Biochemist: The target is a flavodoxin-like domain-containing protein from Bacillota: MKTLVTYFSWSGNTTKIAQDIAKRTNGDLYRIERITPYSKDYNTCAYVEAKDEYDNHKRPAIKTPLPNINEYDAVIVAFPIWWYTSPMTVSTFFESFQDWKGKKVYIFANSYSDIPSQFTNSLNDAKRSANNANIIPGLYNKDIKNLQSWLKKNEF

The starting design is an 89-residue minibinder: MSEFGVPEAEIERAFRRFERDFEPDLREFFREHPELARRLREGVTEELVAESLRAFVEFLQARGIEVSSEIGLFFERYVREAARRGRLR

Computed backbone of the complex, before any changes:
């Protein structure tokens, strides 16, 4: 199975998760990055940049070239929960493709709070942004020990 | 259900977990920042919360404690509740 592992990360935590998934699936890794980097200052990033994007339903421009999703059988998308859902850069990524053609897209999210409804929100946002994608729940805050078992169950 | 599509009960449980997990750190933080604690007891403003949060994030980073994307919301609620109840130390 040819797998694309995409991710957004600010602090580096999601980067480590995505790298482990790519290693275990022998997948290609792609980082979703805002063209203008987010501030490294927590207050500015969270309460100015990210909040503005969330409140105003923005689609921040992301770095190119984008991967060719048609080359892959499955796409994994990993991100931290920002403002009760996925970061707006992830929505930009999904909306960069006109038609996902029923492609399996597995959503992985992490958050300290472990609030279940935040994950549900991110799944719904993915469904709205990734036209005709087959959005499938991945792991939400699962420790790394569950990753291998989950991958095997989902035929990776 | 909040405006973010998250049940209030889920938010409440997450906040109480934050209080338990970070209570020692919060106690030490305010002990090291007595002027912030004093100013917050005298009146909570958005600007003072932001200043205090920036200091708290720096405090956590200096101690090697991971700063989650959600820390700011929980810290703000903690400060407002603690100030209202007279529990800032």
């Amino acid at each position: 199975m040819k797998t694309l592992v995409t991710y957004f990360s600010w602090s580096g935590n999601t980067t480590k998760i995505a790298q482990d998934i790519a290693k275990r699936t022998n997948g290609d890794l792609y980082r979703i990055e805002r063209i203008t980097p987010y501030s490294k200052d927590y207050n500015t990033c969270a309460y100015v940049e990210a909040k503005d994007e969330y409140d105003n339903h923005k689609r921040p421009a992301i770095k190119t070239p984008l991967p060719n999703i048609n080359e892959y059988d499955a796409v994994i998308v990993a991100f931290p929960i920002w403002w009760y859902t996925s970061p707006m850069t992830v929505s930009t990524f999904f909306e960069s493709f006109q038609d996902w053609k029923g492609k399996k897209v597995y959503i992985f999210a992490n958050s300290y709070s472990d609030i279940p409804s935040q994950f549900t929100n991110s799944l719904n946002d993915a469904k709205r942004s990734a036209n005709n994608a087959n959005i499938i729940p991945g792991l939400y805050n699962k420790d790394i020990k569950n990753l291998q078992s989950w991958l095997k169950k989902n035929e990776f | 259900m909040s405006e973010f599509g998250v049940p209030e009960a889920e938010i409440e449980r997450a906040f109480r977990r934050f209080e338990r997990d970070f209570e020692p750190d919060l106690r030490e933080f305010f002990r090291e920042h007595p002027e912030l604690a004093r100013r917050l007891r005298e009146g909570v403003t958005e600007e003072l919360v932001a200043e205090s949060l920036r200091a708290f994030v720096e405090f956590l980073q200096a101690r090697g404690i991971e700063v989650s994307s959600e820390i700011g919301l929980f810290f703000e609620r903690y400060v407002r509740e603690a100030a209202r109840r007279g529990r800032l130390r």

Where do they meet?

Structural biologist: At an aromatic-rich site. The binder's helices 3 and 4 cover target Tyr42 and Tyr47, with helix 4 reaching Trp82, Trp83 and Tyr84. Helix 1 lies along the target's stretch from Tyr112 to Ser117. All structures and binding effects here are computed predictions, plausible but unmeasured.

Biochemist: Would you keep G5E+R54K+V67M+E70R or drop it?

Structural biologist: Drop it; predicted binding suffers badly. No reliable bound arrangement emerges. Reversing the charge of binder Glu70, which hydrogen-bonds to target Tyr112, Ser113 and Gln118, is one suspect among four mutations.

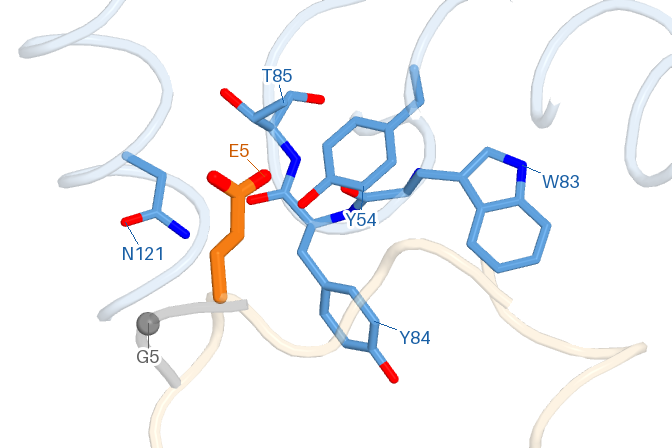
G5E overlaid on the earlier pose, with the old residue gray, the new orange, and target Tyr54, Tyr84 and Asn121 blue. The close-ups each come from a single predicted structure, whose polar contacts are dashed; the discussion ignores those that don't recur across predictions.

Biochemist: Tell me what L53K+E66R+E70N+I71A does to affinity.

Structural biologist: Lowers it sharply, in the prediction, and the binder's placement becomes uncertain. Its Leu53 and Ile71 normally lean on target Tyr42, so this candidate may sacrifice hydrophobic packing along with Glu70's bonds.

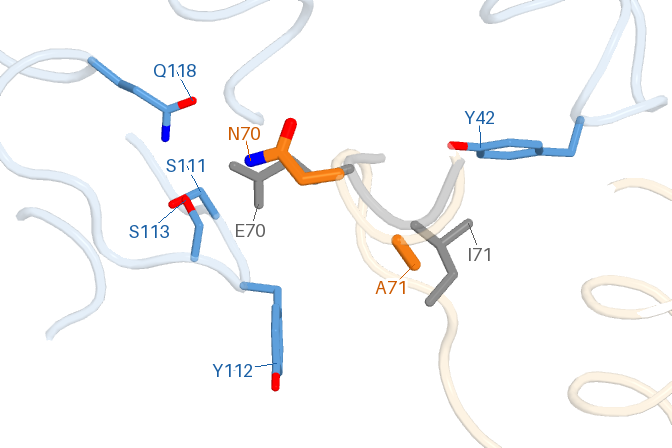
E70N+I71A overlaid on the earlier pose, near target Tyr42, Tyr112 and Ser113.

Biochemist: Sort S68T: stronger binder, weaker binder, or no change?

Structural biologist: Weaker, as modelled. Binder Ser68 only grazes the target. Threonine gains a backbone hydrogen bond to target Tyr42, but binder Arg17 and Phe74 lose contacts with target Tyr112, which may outweigh it.

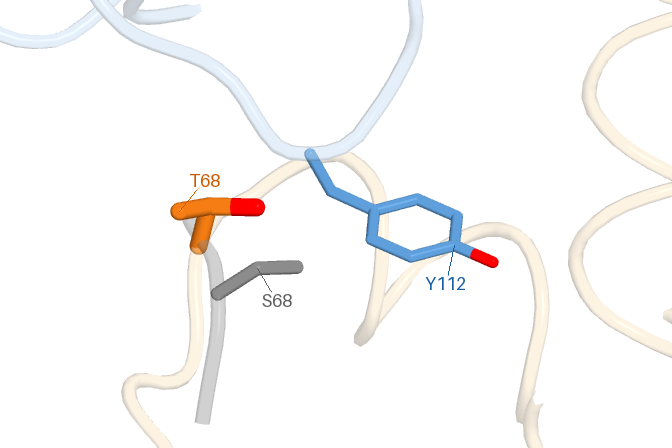
S68T beside target Tyr112.

Biochemist: E10D+R17A+F74Y: good idea or bad?

Structural biologist: Bad; expected binding drops. The shorter Asp10 loses the hydrogen bonds to target Ser117, and Ala17 loses the one to target Tyr112. A new bond from binder Tyr74 to target Ser113 apparently cannot compensate.

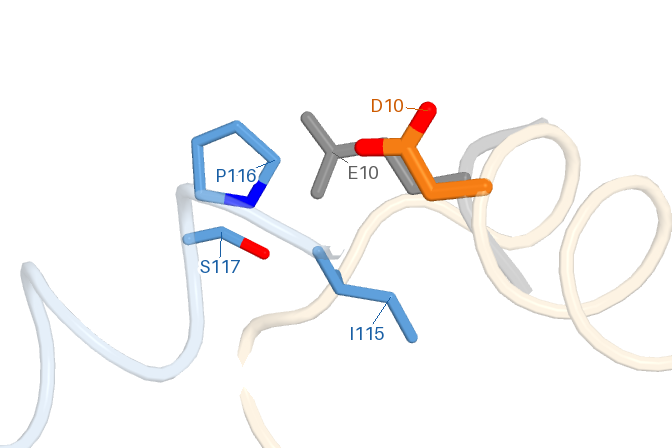
E10D beside target Ile115, Pro116 and Ser117.

Biochemist: Does E70L leave binding unchanged?

Structural biologist: No, predicted binding falls steeply. Leucine rests against target Tyr84 and Ser113 but cannot reproduce glutamate's hydrogen bonds. This single mutation suggests the pocket needs a partner for its backbone amides and polar side chains.

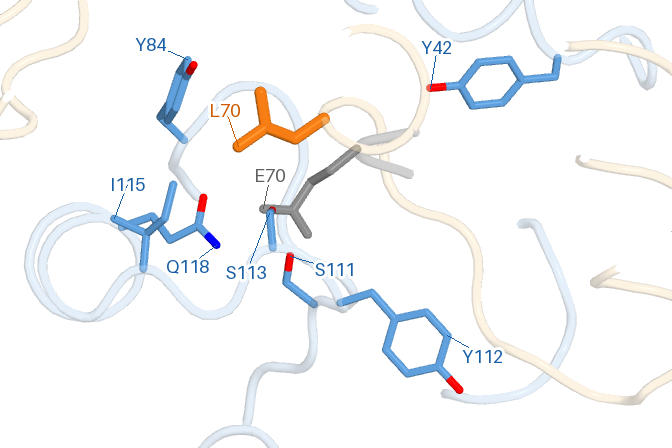
E70L among target Tyr84, Tyr112, Ser113 and Gln118.

Biochemist: Does E10F+A14L+L73E disrupt association?

Structural biologist: Yes, modelled association is severely disrupted, with no convincing complex. Binder Leu73 normally lies against target Trp83 and Tyr84, where burying a charge would be costly. Losing Glu10's bonds or crowding binder position 14 could also contribute.

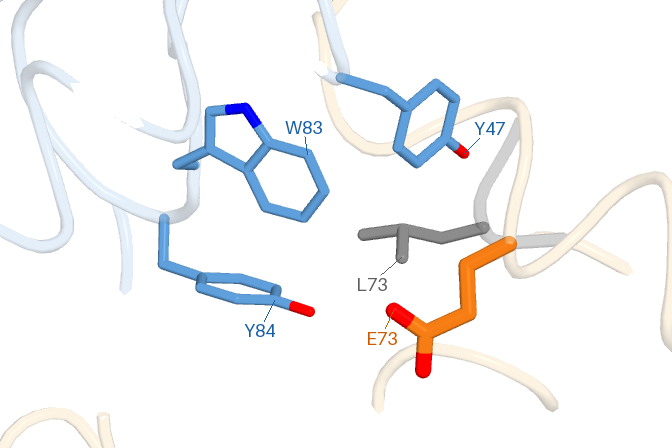
L73E with target Tyr47, Trp83 and Tyr84.

Biochemist: Would you keep S69L?

Structural biologist: Keep it; predicted binding improves. Serine's hydrogen bond to target Ile81 goes, but leucine extends the packing from target Trp82 to Ala46 and Trp83, retaining the backbone bond to Tyr42. A larger nonpolar side chain seems to suit these rings. This becomes the working design.

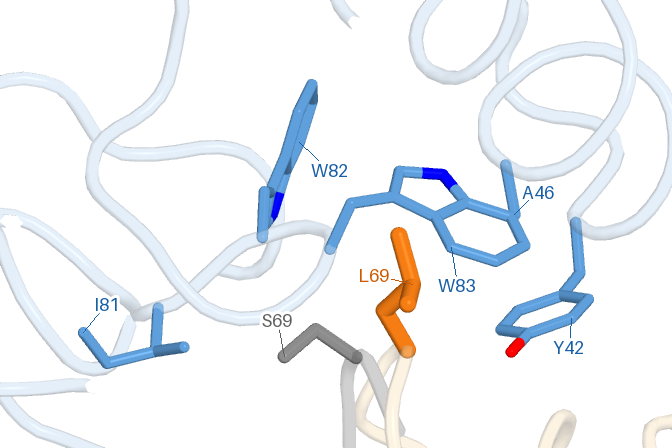
S69L among target Ala46, Trp82 and Trp83.

Biochemist: What does adding F4Y+A50L+Q61R+S68D do to affinity?

Structural biologist: Raises it, by prediction, so all four join the working design. Binder Leu50 adds packing against target Asn43 and Tyr47, Arg61 reaches the backbone of target Lys40, and Asp68 hydrogen-bonds to target Ser11 and Trp82. Binder Tyr4 sits much as phenylalanine does. No single mutation can take the credit.

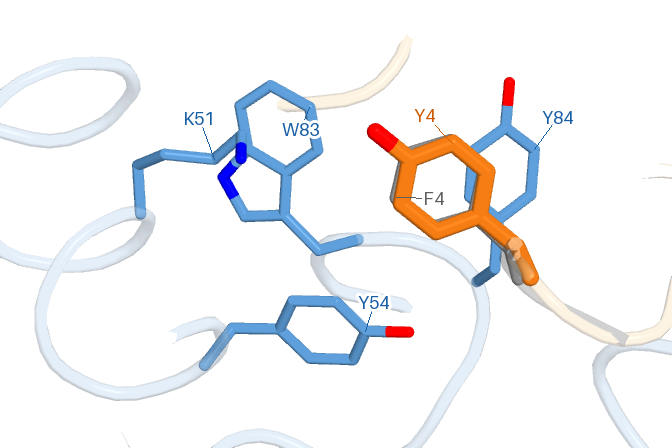
F4Y beside target Tyr54, Trp83 and Tyr84.

Biochemist: Which bin for D68F: stronger, weaker, or no change?

Structural biologist: No appreciable change is predicted. Phenylalanine trades aspartate's hydrogen bonds for packing against target Asn110, Ser111 and Tyr112, apparently an even exchange. Asp68 stays.

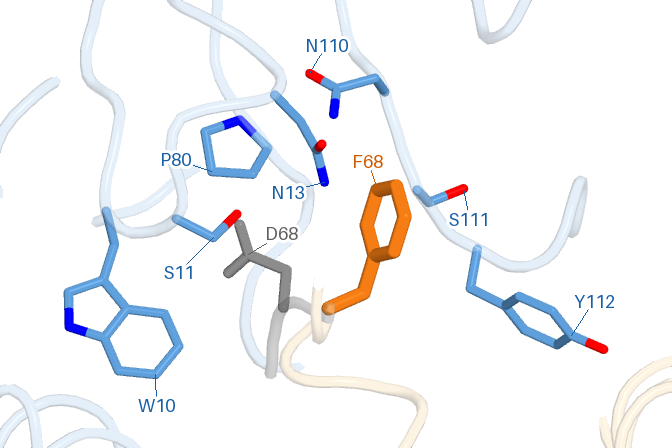
D68F among target Ser11, Asn110, Ser111 and Tyr112.

Biochemist: Is E70D a good or bad idea?

Structural biologist: Neither, really; computed binding holds steady. Aspartate loses the bonds to target Ser111 and Gln118 but still engages Tyr112 and Ser113, suggesting the carboxylate matters more than its reach. The working design retains Glu70.

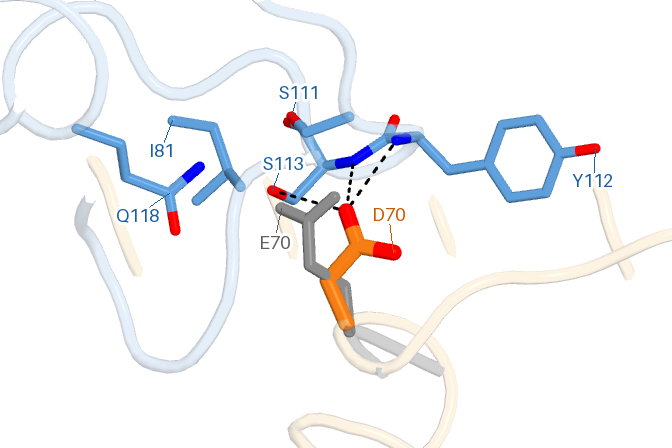
E70D with target Ser111, Tyr112, Ser113 and Gln118.

Biochemist: Does E3R+E35D+L48V leave binding unchanged?

Structural biologist: No, predicted binding goes up, and all three carry forward. Binder Glu3 has no lasting partner, whereas arginine forms a salt bridge with target Asp55, despite the positive Lys51 nearby. That is the likeliest cause, since the other two positions stay off the interface, but it isn't isolated.

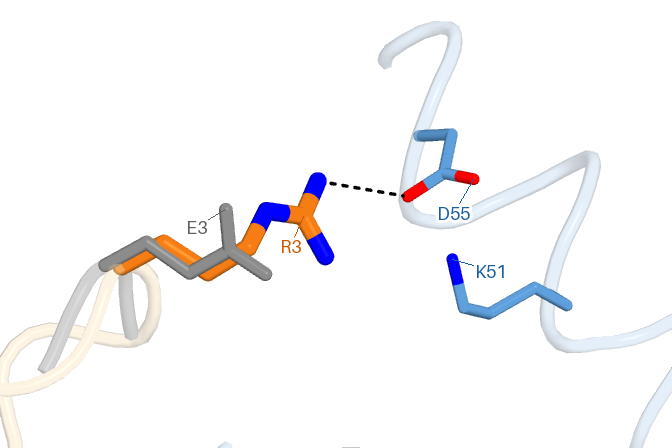
E3R near target Lys51 and Asp55.

Biochemist: Does Y4F+F74N+E76Y disrupt association?

Structural biologist: Yes, it is expected to weaken. Binder position 74 lets go of target Tyr112 and Ser113, and position 76 loses its hydrogen bond to target Tyr47. Phe4 preserves tyrosine's contacts, so it looks least responsible.

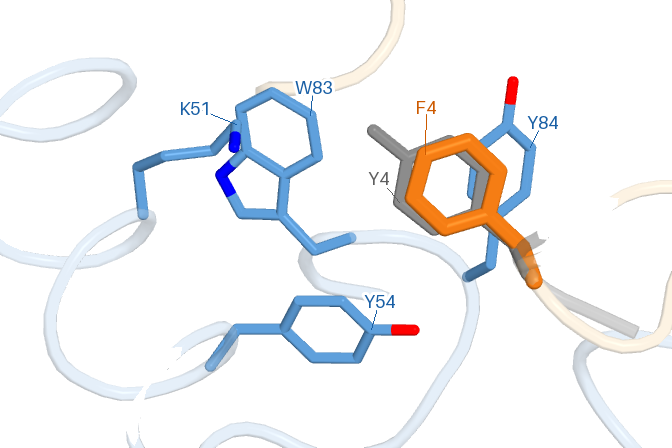
Y4F beside target Tyr54, Trp83 and Tyr84.

Biochemist: Keep or drop L69K?

Structural biologist: Drop it; modelled binding suffers. Lysine still touches target Ala46 and Trp82 and swaps Trp10 for Cys45, but its charge probably fits this nonpolar pocket poorly.

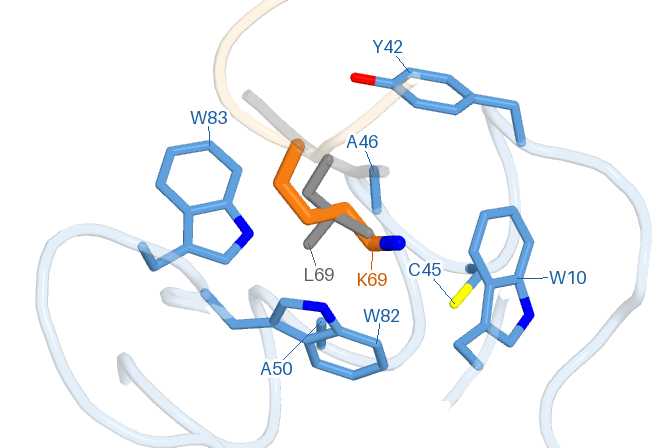
L69K among target Trp10, Cys45, Ala46 and Trp82.

Biochemist: Tell me what R17T+L69I+E70H does to affinity.

Structural biologist: Lowers the predicted affinity. Of glutamate's hydrogen bonds, His70 keeps only that to target Gln118, while Thr17 loses arginine's hold on the backbone of target Tyr112 and Ser113. Binder Ile69 remains packed, so the polar losses seem the better explanation.

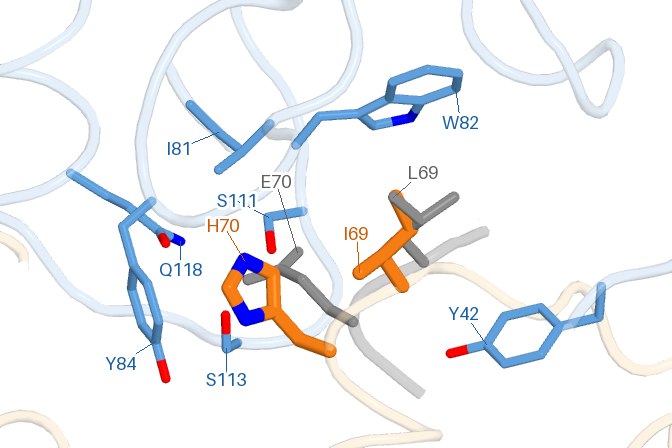
L69I+E70H with target Trp82, Tyr84, Ser113 and Gln118.

Biochemist: Is E10D+D68G+E70Y stronger, weaker, or no different?

Structural biologist: Much weaker, as computed. Asp10 gives up target Ser117, Gly68 gives up target Ser11 and Trp82, and bulky Tyr70 hydrogen-bonds only to target Gln118. Several polar attachments disappear together, so the blame can't be apportioned.

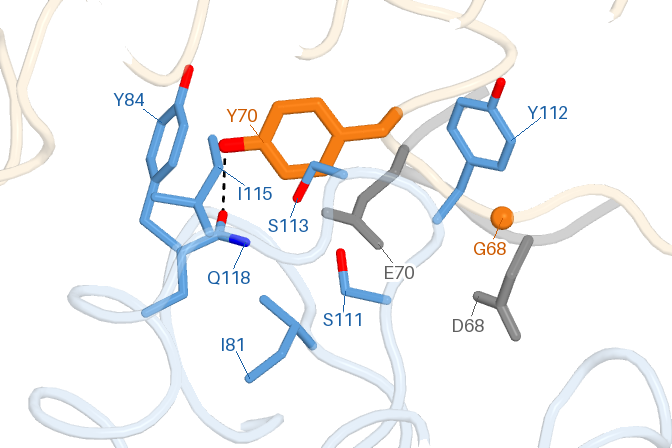
D68G+E70Y with target Tyr84, Ser113 and Gln118.

Biochemist: G5T: good or bad for binding?

Structural biologist: Neither; predicted binding is about level. Both residues merely brush target Ser117. Neighboring binder Tyr4 exchanges its aromatic packing for contacts with target Thr85 and Asn121 and a backbone bond to Tyr54, perhaps balancing out. Gly5 stays.

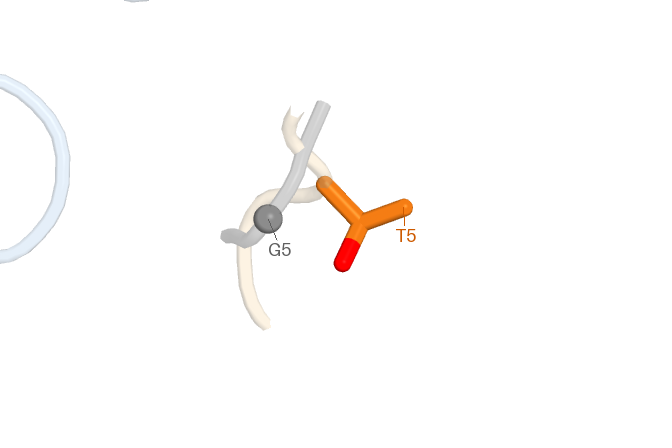
G5T, with no target residue close enough to show.

Biochemist: Does Y4L+D68S+L69F+I71T leave binding unchanged?

Structural biologist: No, expected binding goes far down. Leu4 loses target Tyr54 and Trp83, Ser68 lacks aspartate's hydrogen bonds, and Thr71 scarcely reaches target Tyr112. Binder Phe69 packs broadly, so this candidate doesn't show that phenylalanine itself is harmful.

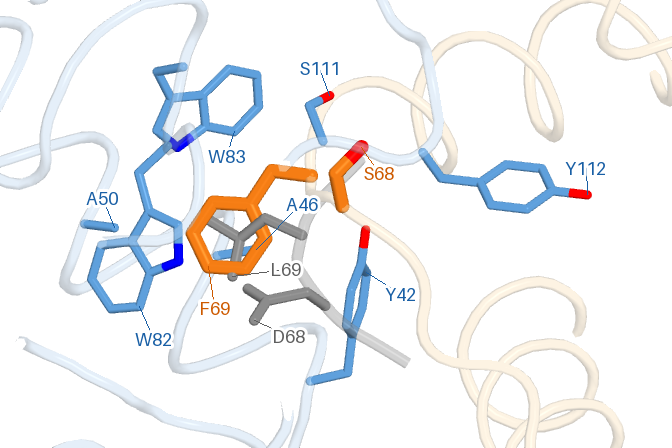
D68S+L69F among target Tyr42, Trp82, Trp83 and Tyr112.

Biochemist: Does R54H disrupt association?

Structural biologist: No, modelled association is essentially unaffected. Histidine replaces the salt bridge to target Asp41 with a hydrogen bond, which seems sufficient even without the packing against target Asn43. The binder keeps Arg54.

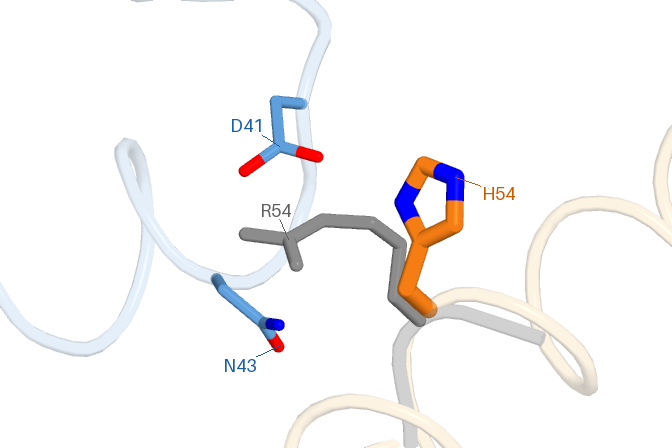
R54H beside target Asp41 and Asn43.

Biochemist: Which design comes out best overall?

Structural biologist: The one carrying E3R+F4Y+E35D+L48V+A50L+Q61R+S68D+S69L, predicted to bind far better than the start, with a confidently modelled interface: MSRYGVPEAEIERAFRRFERDFEPDLREFFREHPDLARRLREGVTEEVVLESLRAFVEFLRARGIEVDLEIGLFFERYVREAARRGRLR

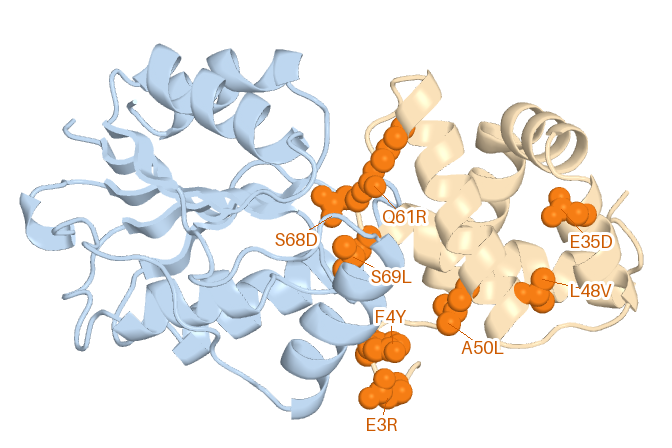
The final complex, with the target pale blue, the binder pale orange, and side chains changed from the start as orange spheres.

Biochemist: So what does this target want from a binder?

Structural biologist: The predictions favor two contrasting neighbors on helix 4: leucine at binder position 69, against target Trp10, Ala46 and Trp82, and glutamate or aspartate at 70, bonding to target Tyr112 and Ser113. Single mutations support both.

Combined mutations suggest, less firmly, an aromatic ring at binder position 4 against target Tyr54 and Tyr84, and nonpolar side chains at 53, 71, 73 and 74 over the target's other rings. They also favor the long reach of binder Glu10 and Arg17, and Arg3 opposite target Asp55. Binder positions 5 and 54 allow some variation, and 68 accepts aspartate or phenylalanine, though threonine fares worse than serine.

The predictions argue against putting lysine in the tryptophan pocket, loosening contacts around target Tyr112 and, above all, removing the carboxylate at binder position 70.